Client: The target is a RelE/StbE family addiction module toxin from Alphaproteobacteria, and the binder is an antibody Fv.

Target sequence: MRIRATSSAERDLVGIRRYISVDNPRAAQRVVGRIRSSAMRLVDQPEIGRPGERDGTREWVVSGLPYIIVYRVDWTRAEIVLLNVFHGAQDR

Starting design: VH: EVHLQQSGPELVKPGASVKMSCKTSGYTFTDFMMHWMKQSHGKSLEWIGGIITLLDVPTYNQKFKVRATLTVGRSSSTAYMDLRSLTSEDSAVYYCVRVDQESLFAFDVWGAGTTVTVSS VL: DIVLTQSPGSLTVSLGQRATISCRASESVTSNGFTFMHWYQQKPGQSPKLLIYRASTLAFGIPARFNGSGSGTDFALTINPVEADDVATYFCQQSLKLPLTFGGGTKLEIK

Folding the sequences together gives this model.
Amino acid sequence: MRIRATSSAERDLVGIRRYISVDNPRAAQRVVGRIRSSAMRLVDQPEIGRPGERDGTREWVVSGLPYIIVYRVDWTRAEIVLLNVFHGAQDR
Amino acid sequence: EVHLQQSGPELVKPGASVKMSCKTSGYTFTDFMMHWMKQSHGKSLEWIGGIITLLDVPTYNQKFKVRATLTVGRSSSTAYMDLRSLTSEDSAVYYCVRVDQESLFAFDVWGAGTTVTVSS
Amino acid sequence: DIVLTQSPGSLTVSLGQRATISCRASESVTSNGFTFMHWYQQKPGQSPKLLIYRASTLAFGIPARFNGSGSGTDFALTINPVEADDVATYFCQQSLKLPLTFGGGTKLEIK
């Protein structure tokens, strides 16, 4: 399976990077890299996330980081579709 | 059992610094963020900042950014807050709190608090 | 900053009655169908304890007489029936935007 991010998920990641970069540009790169590497777990275990609050979605907690990945599995296209990356305390 | 053990009370003079600790047990320290709150007597809670314990990456409330420093000792499962240039307005109870991502970042476990008294 | 305004500031009820505490946010704390509003109980001399998260979900070990409701900017905590153990100050808190903010608190007393 391959991972695809929606434009909404990409905007979330850009926002996370921008927010952290204000105070710590090197940490911003590490955090976004850790989120992307954690999401790669979904390639091997597409159903590891719990069923999400929105129908047809799943939620994958990024252990040790303040992020939840919301995604869906498209079995027809063999894709993991990242819908959002929530950070409860980010600006915007 | 999850437990956050905070350091004892501090009595200090204006202009001093304090460094308080929050030793954790009963869970994997790096799986959760740690946040710090201030509560002045009879008042509500004020967020000071939080730290990603896994990566040692802090985020601060701008009100406290100049005077507060959040750090961790991962090998001892302990979070620290250093608060500098204290005034009488800093007299308060300070809490460390664990953050739960699945609850959309609610504060699910609280320490008992460290009382800081600043007197001349 | 998102300002959370609680009302009333204090509330006195009889045992067995219903208590309702409101929290109004200065801007929506609901984003993408998720609500970043939480409630805490602080008994005298104690640290706060999580009661309700995501506006309406009971935290572990919290009795069903506590109920949370609302979305967007308007939220309520209802205690029914009120018991003696409920004497405390109650705070709402938002986790959507930095800085994280709390309501001013509501003291519940029993006559």
């Amino acid at each position: 399976m391959r991972i695809r991010a929606t434009s909404s998920a990409e905007r979330d990641l850009v926002g996370i990077r921008r927010y952290i970069s204000v105070d710590n540009p090197r940490a911003a790169q590490r955090v976004v890299g850790r989120i992307r590497s954690s999401a790669m777990r979904l390639v091997d275990q597409p159903e590891i996330g719990r069923p999400g609050e929105r129908d047809g979605t799943r939620e994958w907690v990024v252990s040790g980081l303040p992020y939840i990945i919301v995604y869906r599995v498209d079995w027809t296209r063999a894709e993991i579709v990242l819908l959002n990356v929530f950070h409860g305390a980010q600006d915007r | 059992e999850v437990h956050l053990q905070q350091s004892g009370p501090e009595l200090v003079k204006p202009g001093a610094s304090v460094k308080m600790s929050c030793k954790t047990s009963g869970y994997t320290f790096t799986d959760f963020m740690m946040h710090w709150m201030k509560q002045s007597h009879g008042k509500s809670l004020e967020w000071i900042g939080g730290i990603i314990t896994l990566l040692d990456v802090p985020t601060y409330n701008q009100k406290f950014k100049v005077r507060a420093t959040l750090t961790v000792g991962r090998s001892s499962s302990t979070a620290y807050m250093d608060l500098r240039s204290l005034t009488s307005e800093d007299s308060a109870v300070y809490y460390c709190v664990r953050v739960d991502q699945e609850s959309l970042f609610a504060f699910d476990v609280w320490g008992a608090g460290t009382t800081v008294t600043v007197s001349s | 900053d998102i300002v959370l305004t609680q009302s009333p500031g204090s509330l006195t009820v009889s045992l067995g009655q219903r208590a309702t505490i409101s929290c109004r946010a200065s801007e929506s704390v609901t984003s993408n169908g998720f609500t970043f509003m939480h409630w805490y109980q602080q008994k005298p001399g104690q640290s706060p304890k999580l009661l309700i998260y995501r506006a309406s979900t009971l935290a572990f070990g919290i009795p069903a007489r506590f109920n949370g409701s609302g979305s967007g900017t308007d939220f309520a905590l209802t205690i029914n029936p009120v018991e003696a153990d409920d004497v405390a100050t109650y705070f709402c808190q938002q986790s959507l935007k930095l800085p994280l903010t709390f309501g001013g608190g509501t003291k519940l007393e029993i006559k």

How does it sit?

Consultant: All structures and outcomes here are model-based predictions, untested by experiment. H: and L: mark the heavy and light chains, each numbered sequentially, and unprefixed residues belong to the target.

CDR-H2 lies against helical residues A27, V31 and R34 and the G64–P66 loop. In CDR-H3, H:Q101 hydrogen-bonds to the L65 backbone, H:E102 pairs with R50, and H:F105 rests on P66, I68, H87 and G88. The light chain covers E53, E59, F86 and A89.

Client: Is H:L54R predicted to improve binding, or is it a liability?

Consultant: It's a predicted liability. This CDR-H2 leucine lies against R34 and G64, and with arginine the complex cannot be placed reliably. A positive charge beside R34 may be unwelcome, or the leucine's nonpolar contact may simply be missed.

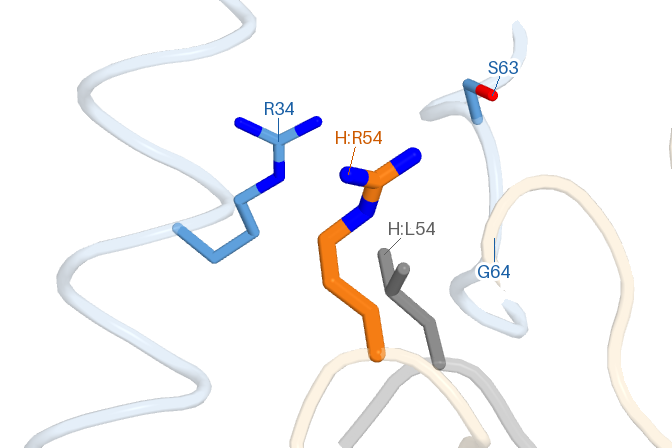
H:L54R near R34, S63 and G64, with the old side chain gray, the new one orange and target residues blue. These views use one predicted model apiece and draw its polar contacts as dashes; a bond that most other predictions lack is treated as absent in the text.

Client: Claim: the L:G33R variant and the parent, our best design so far, are predicted to bind about equally. True or false?

Consultant: True, about equally. The CDR-L1 glycine only grazes E53, whereas arginine forms a salt bridge with it. However, the hydrogen bonds from H:D31 to S63 and H:Q101 to L65 disappear, perhaps cancelling the gain. The parent stays.

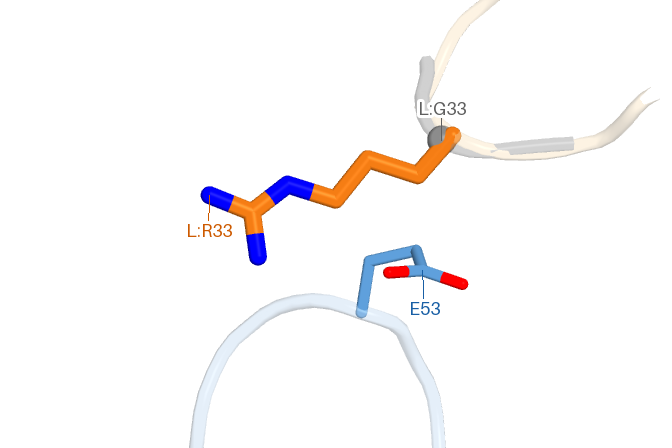
L:G33R beside E53, with the old binder laid onto the new pose.

Client: Would the variant with H:L55W and H:V57T be expected to bind less or more avidly than the parent?

Consultant: Less avidly, by prediction. In CDR-H2, H:L55 contacts V31 and L65, while H:V57 contacts A27. The variant has no dependable pose. Tryptophan's bulk or threonine's polarity could disturb this nonpolar patch, but I can't separate them.

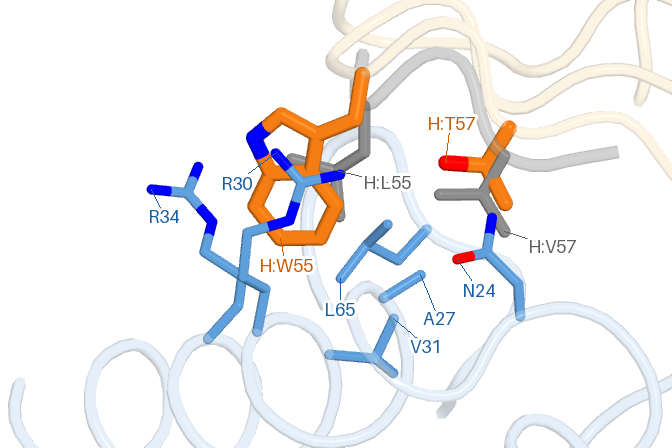
H:L55W and H:V57T with A27, V31, R34 and L65.

Client: Should I expect H:L104M to boost binding?

Consultant: No, expect no change. The CDR-H3 leucine just brushes I68, and the more flexible methionine settles against it. Trading one greasy side chain for another apparently adds too little, so leucine stays.

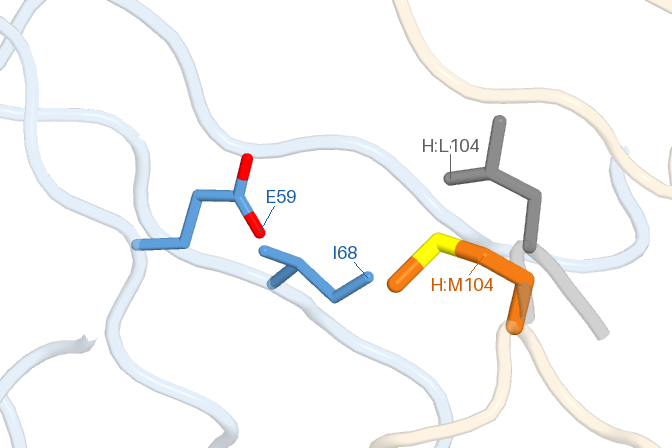
H:L104M near E59 and I68.

Client: Does H:F105K help or hurt predicted binding?

Consultant: It's a major liability in the prediction. The CDR-H3 phenylalanine nestles among P66, I68, H87 and G88, and with lysine no trustworthy pose emerges. Lysine gives up the flat ring and probably puts a charge where water can't easily reach it.

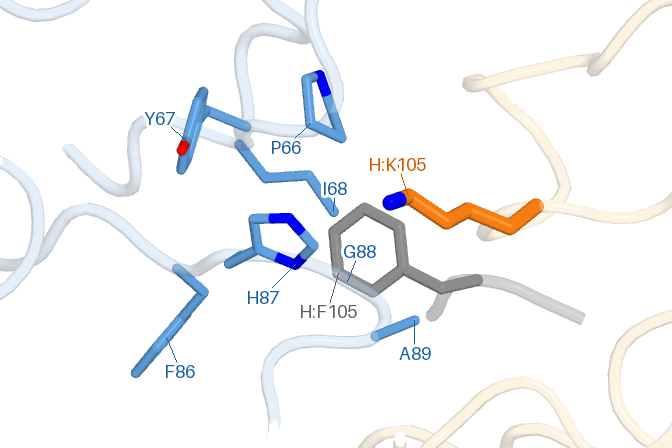
H:F105K among P66, I68, H87 and G88.

Client: Claim: H:L54Q with H:F105Y matches the parent in predicted binding. True or false?

Consultant: False; the variant is predicted to bind worse. Its pose is too uncertain to show what replaces leucine's contacts with R34 and G64, or the ring's around P66. Both mutations add polarity to nonpolar side chains, and either could be responsible.

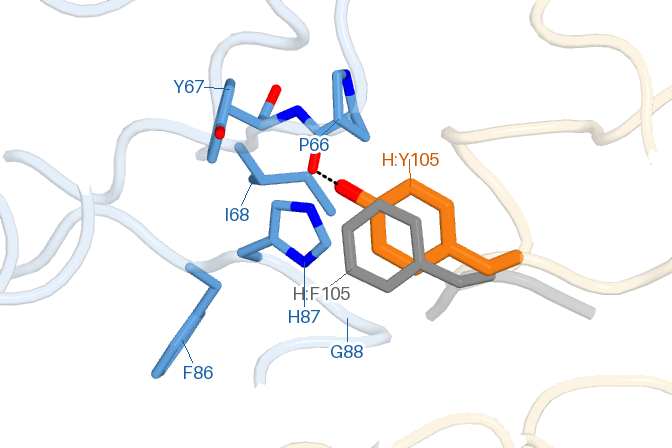
H:F105Y with P66, I68, H87 and G88.

Client: Is the H:L55Q variant modelled to bind less or more avidly?

Consultant: Far less avidly, in the model, which cannot settle on a pose. Glutamine is close to leucine in size, so the likely trouble is its polar amide facing V31 and L65, which offer no side-chain hydrogen bonds.

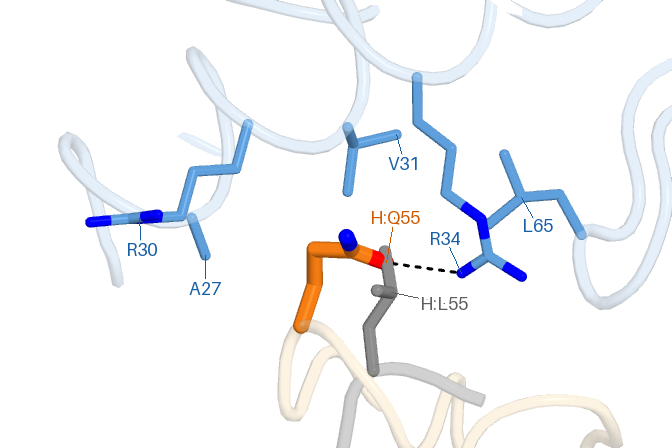
H:L55Q near V31, R34 and L65.

Client: Should I expect stronger binding from L:L100I?

Consultant: No, expect about the same. Leucine and isoleucine both touch A89 from CDR-L3, so this small contact seems indifferent to where the side chain branches. The parent is unchanged.

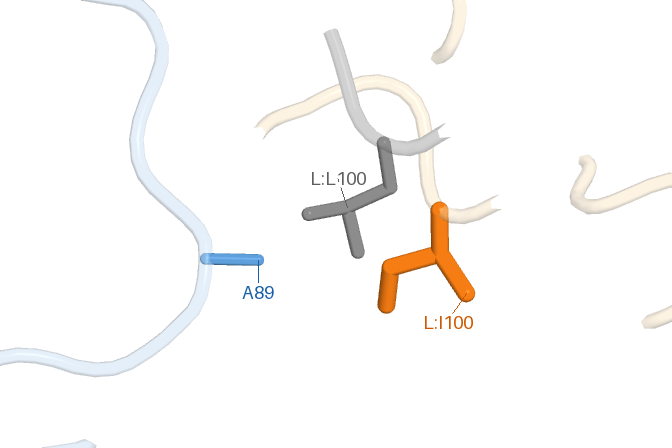
L:L100I beside A89.

Client: Is L:F34Y a predicted improvement or a liability?

Consultant: It improves predicted binding. The CDR-L1 phenylalanine lies against E53 and F86. Tyrosine keeps those contacts, reaches E59 and V70, and hydrogen-bonds to E59 and the E53 backbone. H:M33 also picks up L65. The added hydroxyl probably pays off because polar partners wait at the ring's tip. This becomes the parent.

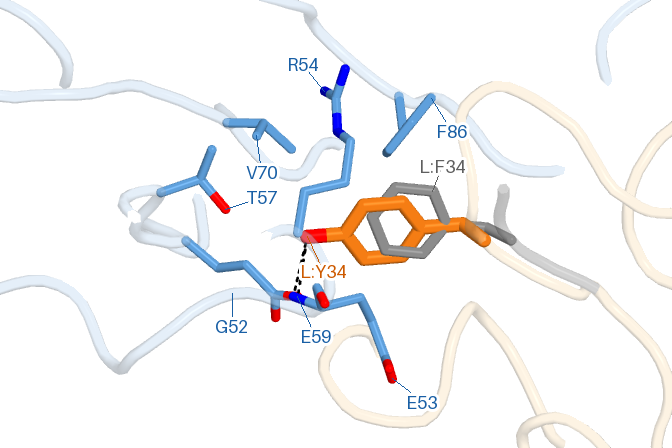
L:F34Y with E53, E59, V70 and F86.

Client: Claim: adding L:G33S and L:L98F leaves predicted binding about equal. True or false?

Consultant: True. Serine touches R54, where glycine skimmed E53. In CDR-L3, phenylalanine keeps leucine's contacts with Y19 and A89 and adds H87, but loses Q90, backbone hydrogen bond included. H:D31 also loses its bond to G64. It looks like an even trade, and neither mutation is kept.

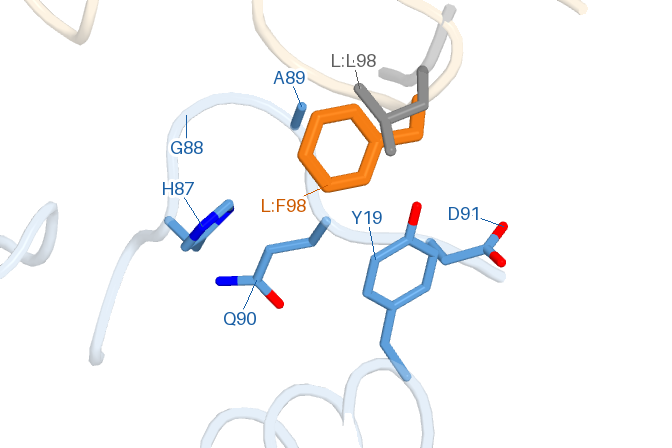
L:L98F with Y19, H87, A89 and Q90.

Client: Would you predict the L:S95I variant to bind less or more avidly?

Consultant: Equally avidly, by prediction. The CDR-L3 serine is only just in reach of G88 and A89, and isoleucine merely grazes G88, so the larger side chain seems to find nothing to fill. Elsewhere, H:L55 gains R30 and V31 while L:L100 loses A89. Serine stays.

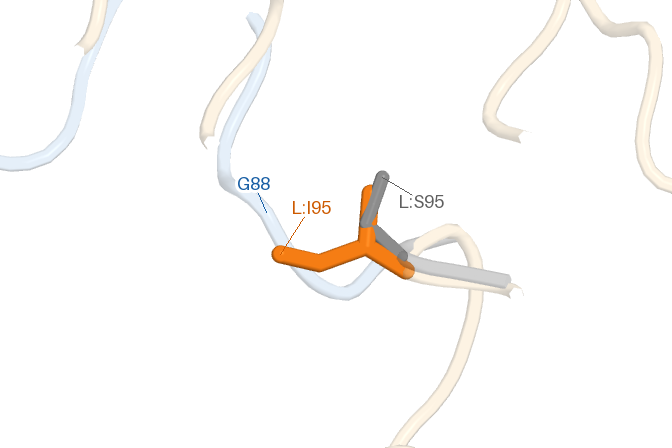
L:S95I beside G88.

Client: Should I expect a boost from H:Q101D with H:F105Y?

Consultant: No, expect a steep decline. In the parent, H:Q101 touches V61 and hydrogen-bonds to the L65 backbone, with H:F105 nearby on P66 and I68. The candidate has no credible pose. Aspartate is shorter and charged, and cannot donate a hydrogen bond as glutamine can, but tyrosine may share the blame.

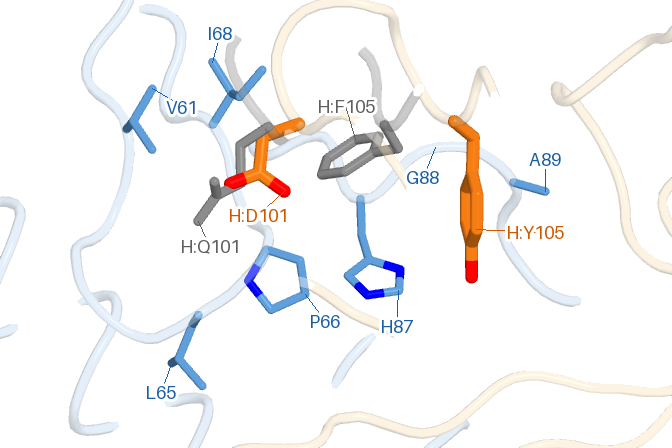
H:Q101D and H:F105Y with V61, L65, P66 and I68.

Client: Do H:L55Y and H:E102Y together improve predicted binding, or are they a liability?

Consultant: Neither; they're predicted to be neutral. H:Y55 extends from leucine's L65 contact to R30, V31 and R34. H:Y102 keeps glutamate's contacts with R50 and V61, adds E59 and I68, and hydrogen-bonds to the E59 backbone. Meanwhile, H:M33 loses L65 and L:L98 loses Y19. Both rings seem to fit, but the wider contact brings no net gain, and the parent stands.

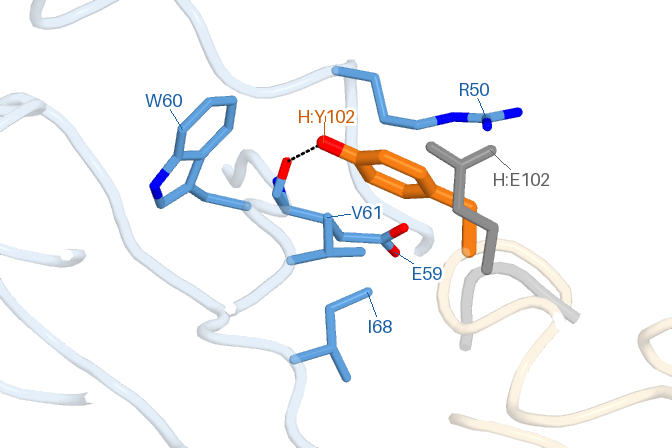
H:E102Y with R50, E59, V61 and I68.

Client: Claim: the variant with L:F36V and L:K97Y ties with the parent in predicted binding. True or false?

Consultant: False; it is predicted to bind better. In CDR-L1, the smaller valine keeps phenylalanine's contact with F86, which H:L104 and H:F105 now also reach. In CDR-L3, lysine hardly meets Q90, whereas tyrosine lies along Q90 and R92. L:E27 gains a salt bridge to R92, though L:Y34 loses its bond to the E53 backbone and L:N32 leaves F86.

Valine may make room around F86, and removing lysine's charge may suit R92, but neither is tried alone. Both mutations join the parent.

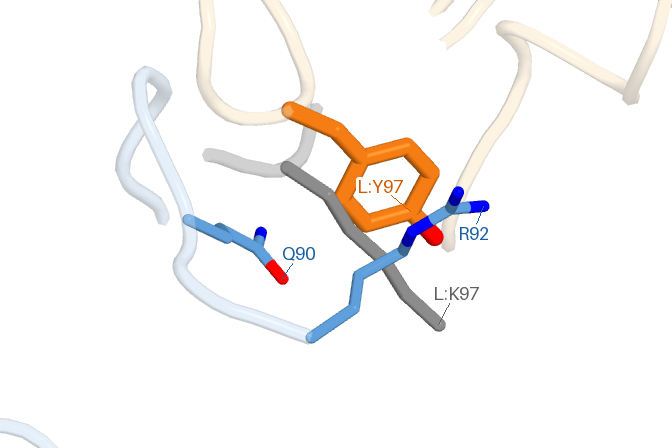
L:K97Y beside Q90 and R92.

Client: Is the L:L96F variant expected to bind less or more avidly?

Consultant: Less avidly, the model says. Both side chains contact F86 from CDR-L3, but the backbone hydrogen bonds shift from A89 and Q90 to G88 and Q90. H:F105 loses H87, and H:L54 loses G64. The bigger ring may nudge the target's C-terminal loop out of position. Leucine stays.

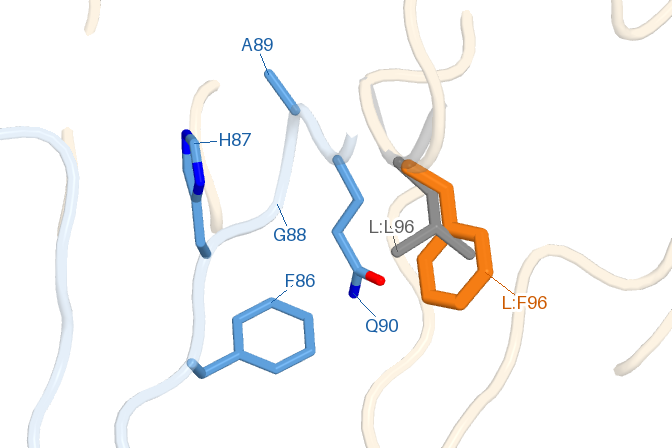
L:L96F with F86, G88, A89 and Q90.

Client: Should I expect H:E102D with H:F105Y to boost binding?

Consultant: No, expect a decline. Aspartate makes a salt bridge and a backbone hydrogen bond with R50, but gives up glutamate's V61 contact. Tyrosine keeps P66 and G88 and gains A89, while losing I68, F86 and H87. H:M33 and H:L55 both leave L65. The lost packing probably outweighs the new polar bonds, though neither mutation is isolated.

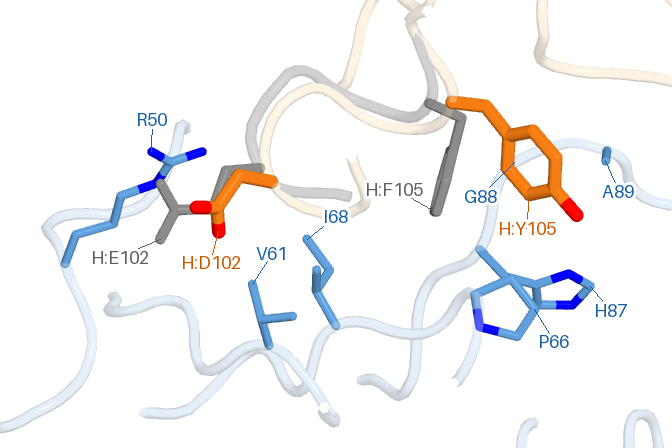
H:E102D and H:F105Y with R50, V61, P66, I68 and G88.

Client: Which design is best overall?

Consultant: The one carrying L:F34Y, L:F36V and L:K97Y. It is predicted to bind far better than the start, and its interface is modelled with confidence.

Final design: VH: EVHLQQSGPELVKPGASVKMSCKTSGYTFTDFMMHWMKQSHGKSLEWIGGIITLLDVPTYNQKFKVRATLTVGRSSSTAYMDLRSLTSEDSAVYYCVRVDQESLFAFDVWGAGTTVTVSS VL: DIVLTQSPGSLTVSLGQRATISCRASESVTSNGYTVMHWYQQKPGQSPKLLIYRASTLAFGIPARFNGSGSGTDFALTINPVEADDVATYFCQQSLYLPLTFGGGTKLEIK

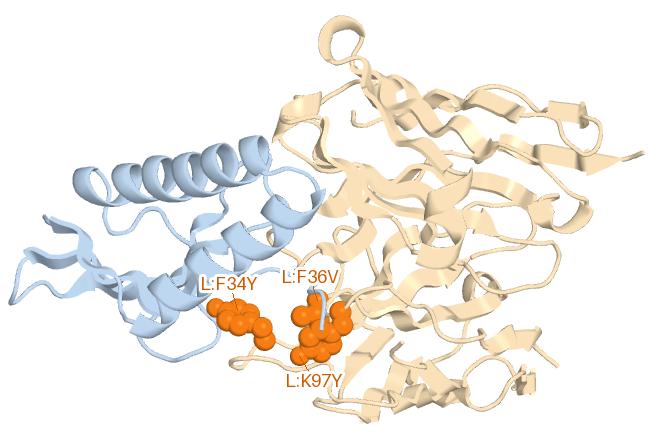
The whole final complex, with the target pale blue, the binder pale orange and side chains that differ from the start as orange spheres.

Client: So what does this target want from a binder?

Consultant: The predictions favor a nonpolar heavy-chain grip around G64–P66 and I68: leucine at H:54, leucine or perhaps tyrosine at H:55, and phenylalanine at H:105. They also support keeping H:Q101, with its bond to the L65 backbone.

On the light chain, they favor tyrosine at L:34, whose ring meets F86 and whose hydroxyl can reach E59. Valine at L:36 and tyrosine at L:97 are favored as a pair, along with leucine at L:96, where the backbone bonds to A89 and Q90.

They argue against arginine at H:54, glutamine at H:55, lysine at H:105 and phenylalanine at L:96. Every candidate with H:F105Y also fares worse, though it always has a companion mutation. The swaps tried at L:33, L:95, L:98, L:100 and H:104 make little predicted difference. An added salt bridge or hydroxyl seems worthwhile only where it finds a partner and leaves the existing packing and hydrogen bonds intact.